The target, a universal stress protein from an unclassified Arthrobacter (possibly one domain of it): MEHRIVVGVDGSPSSLLALQWAARLVPTVADLVTAVAAWQVPFTYYEFPVSGWDPKSVARTILSKALDEAFDGEPPPFVSAETRQGPAAGVLIEESRNAEMLIVGSRGHGGFIGLLLGSVSSAVAEHASCAVLIAHEPEKHSPPSGSSIG

The starting design, a 79-residue minibinder: SEKKKKRKRKKIREAFKKVVEEVKDEIKKDEEKYHEKVMALNAAYAFVGKRILDSEDDDDLTVEEIAEQMKNLYLKILQ

Predicted complex (target, then binder):
């Protein structure tokens, strides 16, 4: 059985860092990386539809751009990308059932005060079925924060 | 079983503190690789901690043995 790291991707700088770290951790902790972008149709879209707009296609574009940026246009062959419909936290928690590790970016100013973790990363750290690593953008004097074991 | 998991979490946290104390001066001296080393340390904590927490047979592991597993993985990630 091949072991997999799942990476939550929303195109943010911290999600790009998460992609880079996932690749860095192959082959030490896993064999494959799956980048996942979640997408939904907002309820307001059903009342005010926008012709020609496709949220799945937007998610696919976010993934393509993120892979290009994280790997300078040359993603490793063990990295693949998938889109999934659903709220981001729920999608990633479900993906964690078949992963060795889930890596997501931080929403806040790193791990200094802990309360600035994004709602997706907080939910994932609490509820994921695998090891969770939170990728923080570099800040001067960022102490080790300890990732969720949950 | 919940009491065993609580005890394991305490051991895992203690083990991580020991690893941090062993490597913190080296990490602080290396400003160019500071962030890389902190990320590697967090990855080692997350991976080793989860494996021990989920294992059924780890009541006999000492804090020191857990810390050694964390430190070994940390060093391997940094190779």
């Amino acid at each position: 059985m091949e072991h997999r790291i799942v990476v939550g991707v929303d195109g943010s700088p911290s999600s790009l860092l998460a992609l880079q770290w996932a690749a860095r951790l192959v082959p030490t902790v896993a064999d494959l990386v799956t980048a996942v972008a979640a997408w939904q149709v907002p309820f307001t879209y059903y009342e005010f539809p926008v012709s020609g707009w496709d949220p799945k296609s937007v998610a696919r574009t976010i993934l393509s751009k993120a892979l290009d940026e994280a790997f300078d246009g040359e993603p490793p062959p063990f990295v693949s990308a998938e889109t999934r419909q659903g709220p981001a936290a729920g999608v990633l928690i479900e993906e964690s059932r078949n992963a060795e590790m889930l890596i997501v970016g931080s929403r806040g100013h790193g791990g200094f005060i802990g309360l600035l973790l994004g709602s997706v990363s907080s939910a994932v750290a609490e509820h994921a079925s695998c090891a969770v690593l939170i990728a923080h953008e570099p800040e001067k004097h960022s102490p080790p924060s300890g990732s969720s074991i949950g | 079983s919940e009491k065993k998991k609580k005890r394991k979490r305490k051991k895992i946290r203690e083990a991580f503190k020991k690893v941090v104390e062993e490597v913190k001066d080296e990490i602080k001296k290396d400003e160019e690789k500071y962030h890389e080393k902190v990320m590697a340390l967090n990855a080692a904590y997350a991976f080793v901690g989860k494996r021990i927490l989920d294992s059924e047979d780890d009541d006999d592991l000492t804090v020191e043995e857990i810390a050694e597993q964390m430190k070994n993985l940390y060093l391997k990630i940094l190779q």

The site on the target includes helical residues L17, W21, R24 and L25, strand residues M101 and A131 to A135, and loop residues such as T28, V29, E100, C130, H136 and P138. Beyond these runs the target's C-terminal tail, which includes S142 to I149. The binder meets this surface mainly with its second helix. All structures and outcomes here are computed, and none comes from an experiment. Each round alters the working design, the best binder so far.

## Round 1

Binder H35, in helix 2, lies against the target's L17 and P138 and hydrogen-bonds to the backbone of H136. What does H35→K do?

Result: It is predicted to impair binding severely, and the model cannot place the binder reliably. A flexible, charged lysine probably cannot reproduce the way the compact ring combines packing with a hydrogen bond.

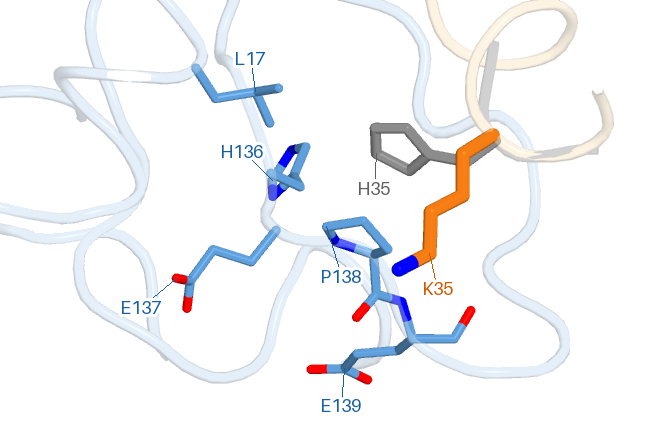
H35→K overlaid on the earlier pose near target L17, H136 and P138, with the old side chain gray, the new one orange and the target blue. These views use one predicted model apiece and draw its polar contacts as dashes; the text goes by what most predictions agree on, which may be fewer bonds.

## Round 2

Binder Y45, in helix 2, rests on G146, S147 and I149 of the target's tail. How does Y45→T fare?

Result: The change is predicted to be harmless but brings no gain, so Y45 stays. Threonine only grazes target S147, suggesting that the ring's packing on the tail contributes little.

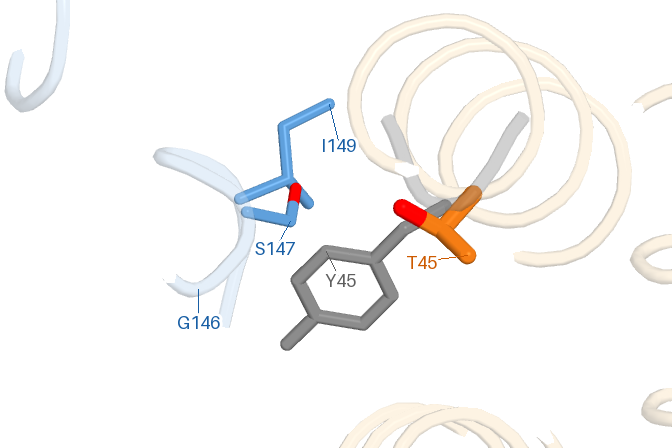
Y45→T beside target G146, S147 and I149.

## Round 3

Binder F47, in helix 2, contacts target V29 and M101. In helix 3, L73 touches target V29 and K76 touches T28. What follows from F47→D/L73→V/K76→H?

Result: The calculation strongly disfavors the set and finds no dependable pose. A carboxylate on a hydrophobic patch is a plausible cause, though the three substitutions cannot be separated.

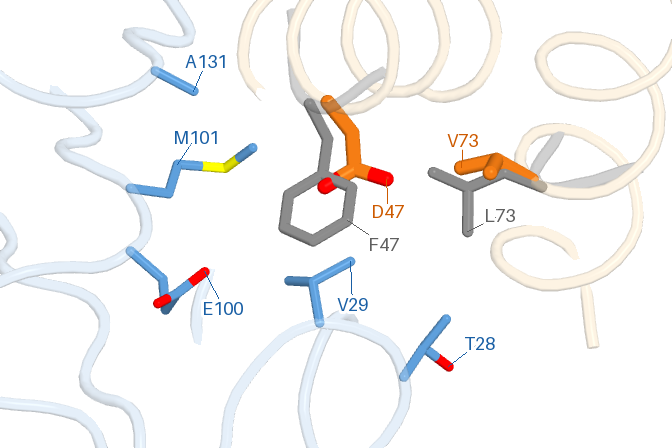
F47→D and L73→V overlaid on the earlier pose near target T28, V29 and M101.

## Round 4

Binder N42, in helix 2, hydrogen-bonds to the backbone of target S145 and G146. What is the effect of N42→D?

Result: Predicted affinity is higher, and this becomes the working design. D42 keeps those bonds, adds one to target S145 and packs against P144 and S145. A carboxylate is a strong acceptor for backbone NH groups and a serine hydroxyl, which may explain the gain.

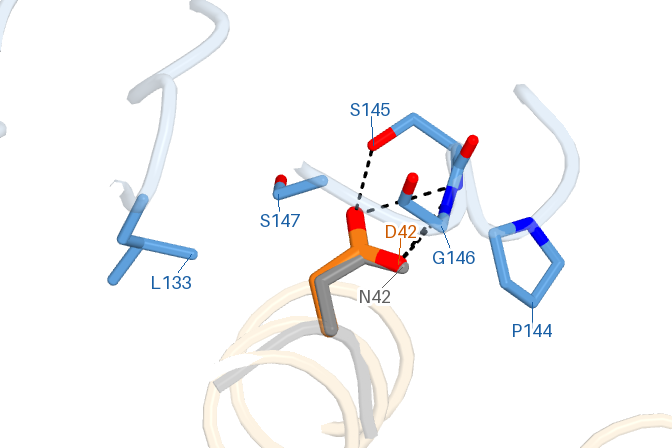
N42→D with target P144, S145 and G146.

## Round 5

In helix 1, binder F16 brushes target P144 and G146, while V23 makes no lasting contact. F47 now sits on target V29, E100 and M101. How does F16→K/V23→L/F47→L rank?

Result: It ranks far worse, with the binder's placement uncertain. Losing the broad ring at 47 may matter, but so may altered packing of helix 1 within the binder.

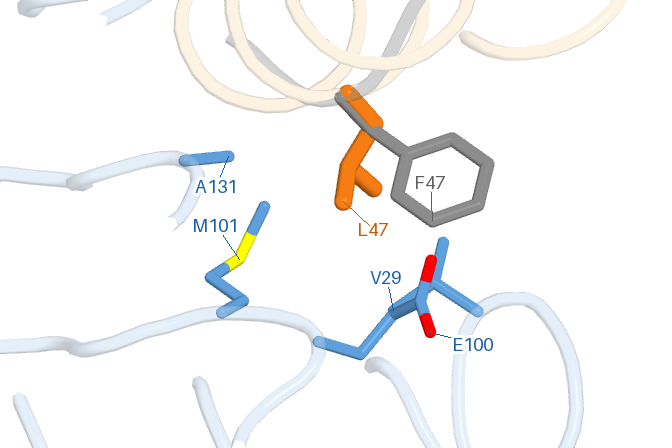
F47→L overlaid on the earlier pose near target V29, E100 and M101.

## Round 6

Binder H35 bonds to the backbone of target H136, and D42 to S145 and G146. K50, in helix 2, lies along target C130, A131 and I149, bonding to the backbone of I149. What happens with H35→M/D42→Y/K50→M?

Result: The combination is predicted to be very harmful, and no reliable complex emerges. Each substitution replaces a hydrogen-bonding residue with a more hydrophobic one, so any of them could be responsible.

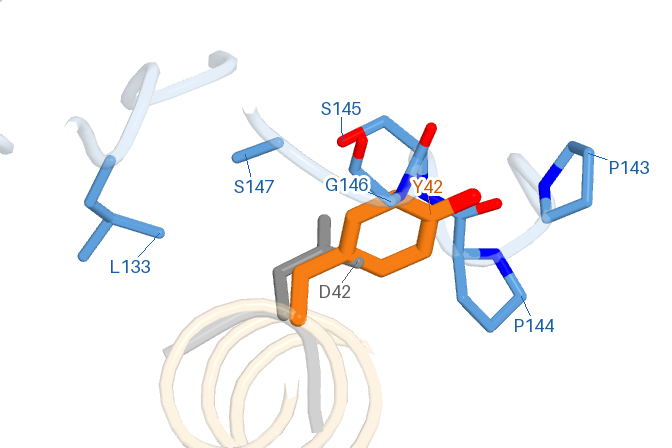
D42→Y overlaid on the earlier pose near target P144, S145 and G146.

## Round 7

Along helix 2, binder A43 nestles against target L25 and L133, A46 skims M101, A131, V132 and the tail, and F47 covers V29, E100 and M101. What does A43→T/A46→I/F47→Y do?

Result: Predicted affinity is much lower, and the pose is unresolved. All three side chains grow, possibly crowding a close fit, and β-branched residues also suit a helix less well than alanine.

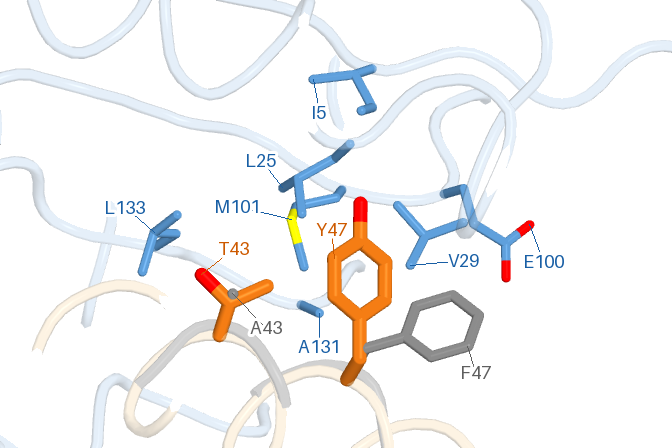
F47→Y and A43→T overlaid on the earlier pose near target L25, V29, M101 and L133.

## Round 8

Binder Y34, in helix 2, packs against target H141 and S142 and bonds to the S142 backbone. D42 holds target S145 and G146, and F47 lies on V29, E100 and M101. How does Y34→A/D42→N/F47→W compare?

Result: It ranks about level, and the working design is unchanged. A34 loses contact, N42 only grazes target L133, and binder L73 leaves V29, but W47 keeps the phenylalanine's partners. The patch seems to accept a larger aromatic ring, though gains and losses may be cancelling.

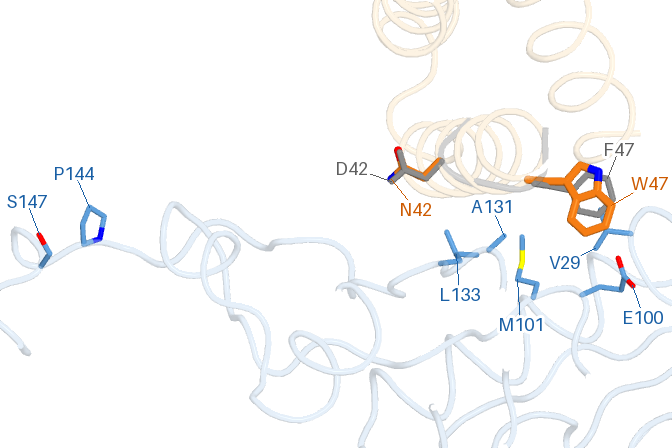
F47→W and D42→N with target V29, E100, M101 and L133.

## Round 9

Binder Y45 still rests on target G146, S147 and I149. What is the effect of Y45→E?

Result: The calculation strongly disfavors it and yields no trustworthy pose. Since threonine is tolerated in round 2, the likelier problem is the new charge, in a design where the tail lies against this position.

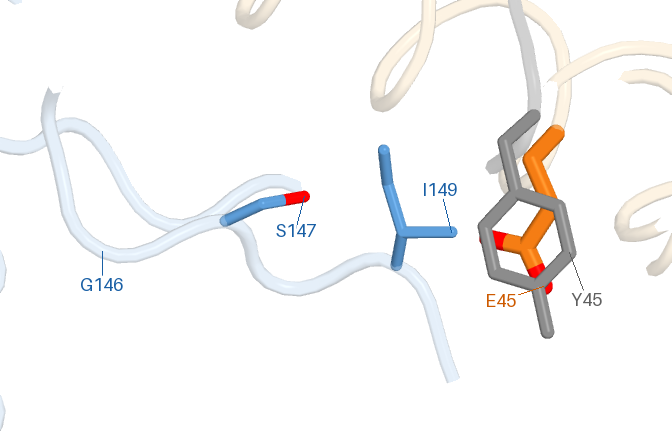
Y45→E near target G146, S147 and I149.

## Round 10

Binder G49, in helix 2, is in faint contact with target I149. How does G49→E fare?

Result: It is predicted to impair binding greatly. E49 finds no steady partner, and the contacts do not explain so large a loss. Glycine may leave room that a charged side chain takes away.

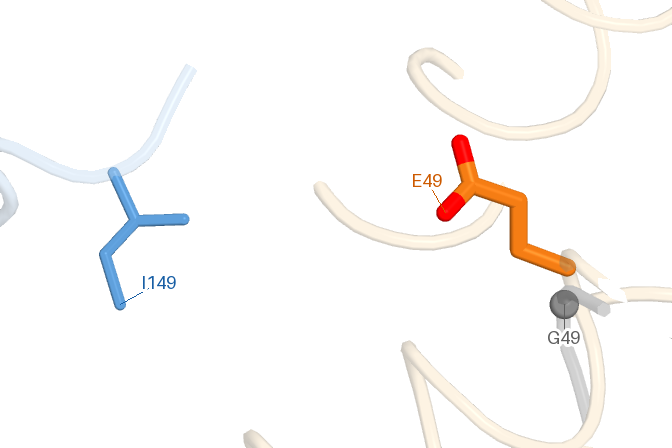
G49→E near target I149.

## Round 11

Binder H35 contacts target H136 and P138, D42 bonds to the tail, and F47 meets V29, E100 and M101. What comes of H35→Y/D42→L/F47→V?

Result: The variant ranks far worse and has no well-defined pose. It changes the ring at 35, removes the carboxylate at 42 and shrinks the hydrophobic surface at 47, so no single cause can be assigned.

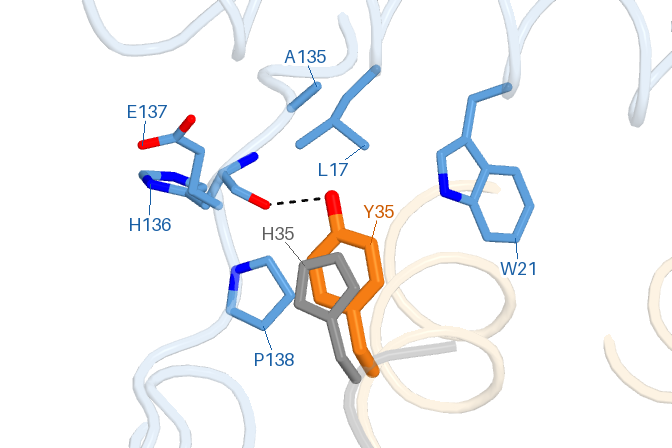
H35→Y near target L17, H136 and P138.

## Round 12

In helix 2, binder E36 forms a salt bridge with target R24 and, like A40, packs against W21. K76 touches target T28. What does E36→W/A40→M/K76→S do?

Result: Predicted affinity falls sharply, and the model cannot settle on a placement. Tryptophan cannot form the salt bridge, and the added bulk at 36 and 40 may crowd target W21. Neither effect is tested alone.

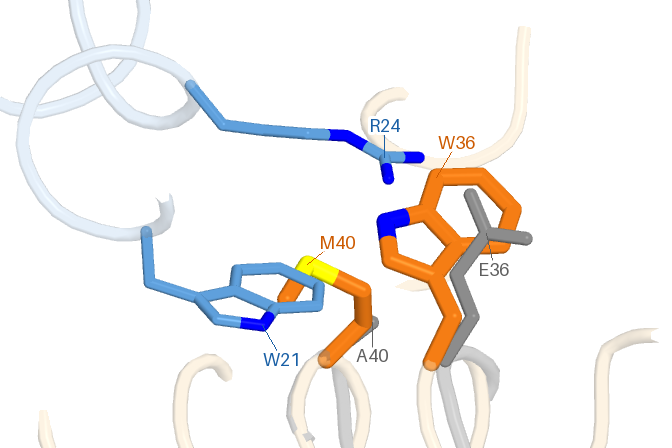
E36→W and A40→M overlaid on the earlier pose near target W21 and R24.

## Round 13

Binder E31, in a loop, has no stable contact. A43 faces target L25 and L133, and L78, in helix 3, brushes R24. How does E31→K/A43→L/L78→M rank?

Result: It ranks far worse, without a credible pose. As in round 7, a larger residue at 43 accompanies the loss, which suggests limited room there, although both rounds include other substitutions.

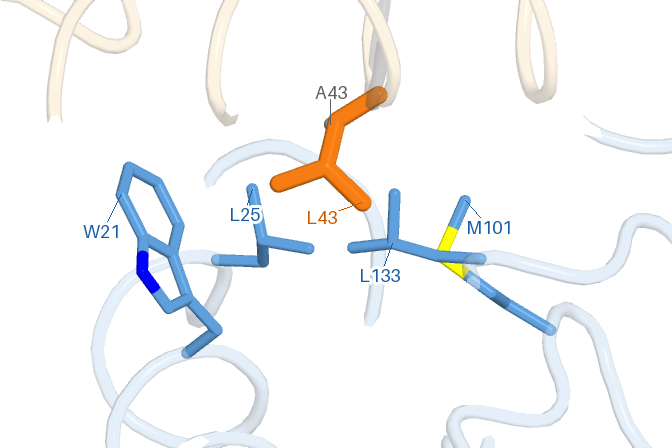
A43→L overlaid on the earlier pose near target L25 and L133.

## Round 14

Binder Y45 lies on the target's tail, F47 on V29, E100 and M101, and K50 on C130, A131 and I149. What follows from Y45→W/F47→L/K50→R?

Result: The set is predicted to be very harmful. W45 keeps target G146 and I149 but loses S147, L47 trades E100 for A131, and R50 loses I149 and its backbone bond. Binder A43 also parts from target L25, and L73 from V29, hinting that the helices sit less snugly.

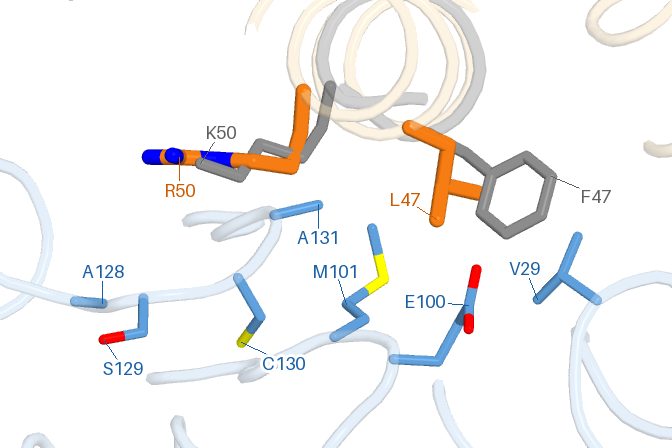
K50→R and F47→L with target V29, M101, C130 and A131.

## Round 15

Binder K5 and E14, in helix 1, make no steady contact, while V38, in helix 2, packs against target P144. What is the effect of K5→L/E14→K/V38→M?

Result: The calculation favors it, and all three substitutions enter the working design. None of the new residues holds a steady contact, although binder K50 gains a hydrogen bond to the backbone of target S129. The benefit may be indirect and cannot be credited to one substitution.

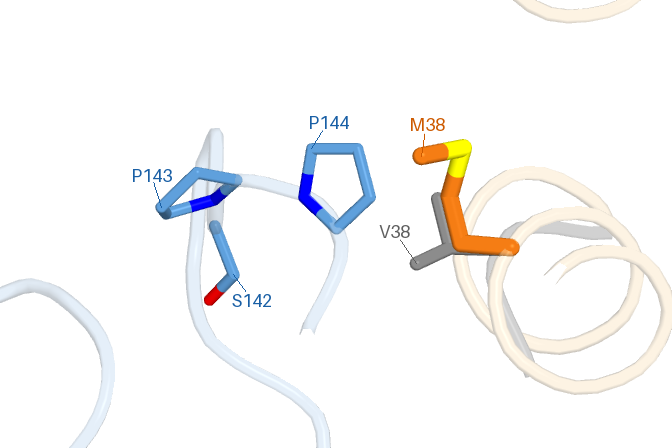
V38→M near target S142, P143 and P144.

## Round 16

In this working design, binder K6 and F16 of helix 1 and Y45 of helix 2 all lack steady target contacts. How does K6→E/F16→K/Y45→E fare?

Result: It is predicted to improve binding, and all three are carried forward. The new residues also stay clear of the target, while binder A40 regains its packing on target W21. Y45→E is strongly disfavored in round 9, but the tail no longer rests on this position, which may be why the charge is now accepted. The contacts do not reveal which substitution helps.

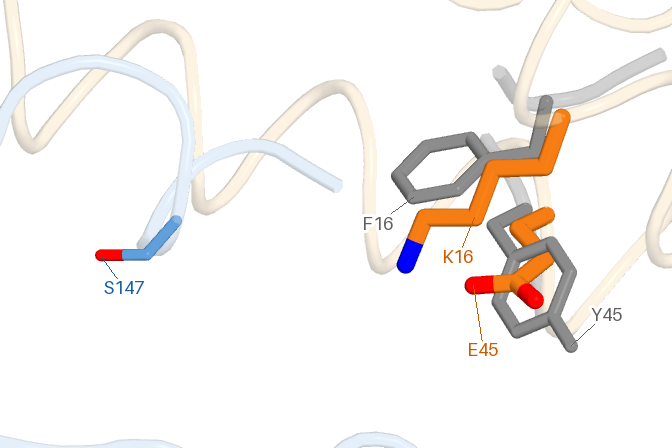
F16→K and Y45→E near target S147.

## Round 17

Binder V20, in helix 1, now packs against target I149. What does V20→E do?

Result: Predicted affinity is essentially unchanged, and V20 stays. E20 has no steady contact, while binder L73 returns to target V29. This tail contact appears dispensable, or its loss is offset.

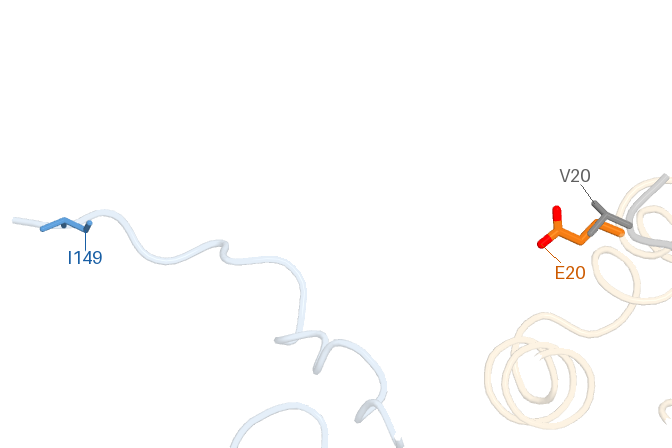
V20→E near target I149.

## Round 18

Binder D42 now only skims target L133 and H136. How does D42→F compare?

Result: It ranks worse, so D42 stays. F42 skims the same residues, although binder H35 gains packing on target L17 and L73 on V29. The contacts do not account for the decline, but a large hydrophobic ring may be left poorly buried.

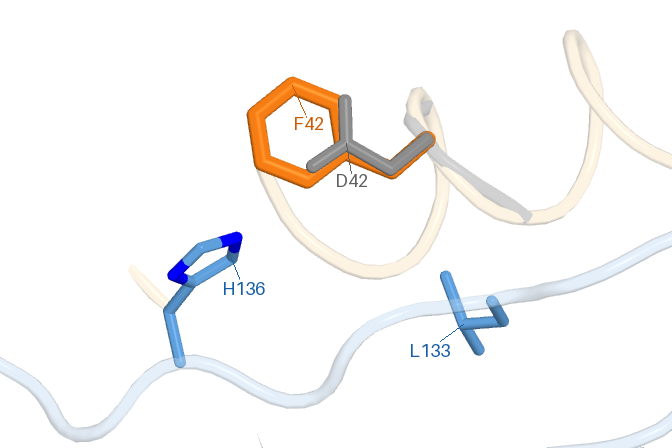
D42→F near target L133 and H136.

## The final design

The best design is that of round 16, which ranks far better than the start and has a confidently predicted interface. It carries K5→L/K6→E/E14→K/F16→K/V38→M/N42→D/Y45→E.

Its sequence: SEKKLERKRKKIRKAKKKVVEEVKDEIKKDEEKYHEKMMALDAAEAFVGKRILDSEDDDDLTVEEIAEQMKNLYLKILQ

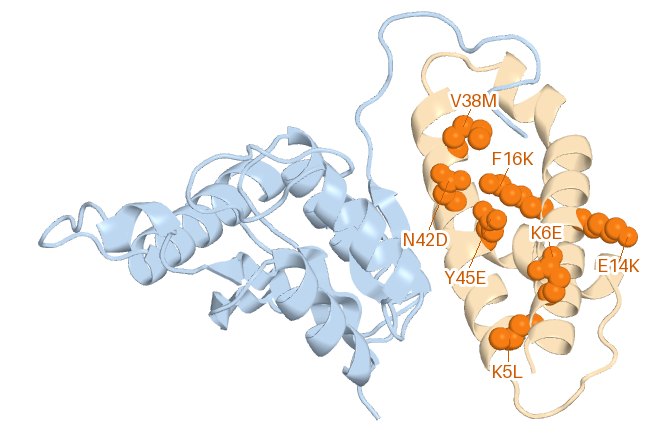
The final complex, with the target pale blue, the binder pale orange and the side chains that differ from the start as orange spheres.

The predictions favor keeping the central face of helix 2 intact. That means histidine at 35 for the backbone of target H136 and for P138, glutamate at 36 for R24, and methionine at 39 against W21, L133 and A135. Small residues at 40 and 43 fit against target W21, L25 and L133, an aromatic ring at 47 covers V29 and M101, and lysine at 50 lies along C130 and A131. Binder R51 adds a salt bridge to target E100, while K76 and I77 meet T28 and L25. Of these positions only 35 is tested alone, and 39, 51 and 77 are never varied.

Contacts with the target's tail shift between models and look less dependable, with binder V20, Y34 and M38 finally gathered around I149. The calculation prefers aspartate at 42 to asparagine or phenylalanine, even though its bonds to the tail do not persist. It disfavors lysine at 35, glutamate at 49, and glutamate at 45 while the tail lies there. On the weaker evidence of combined substitutions, it also argues against added bulk at 40 or 43 and against giving up the ring at 47.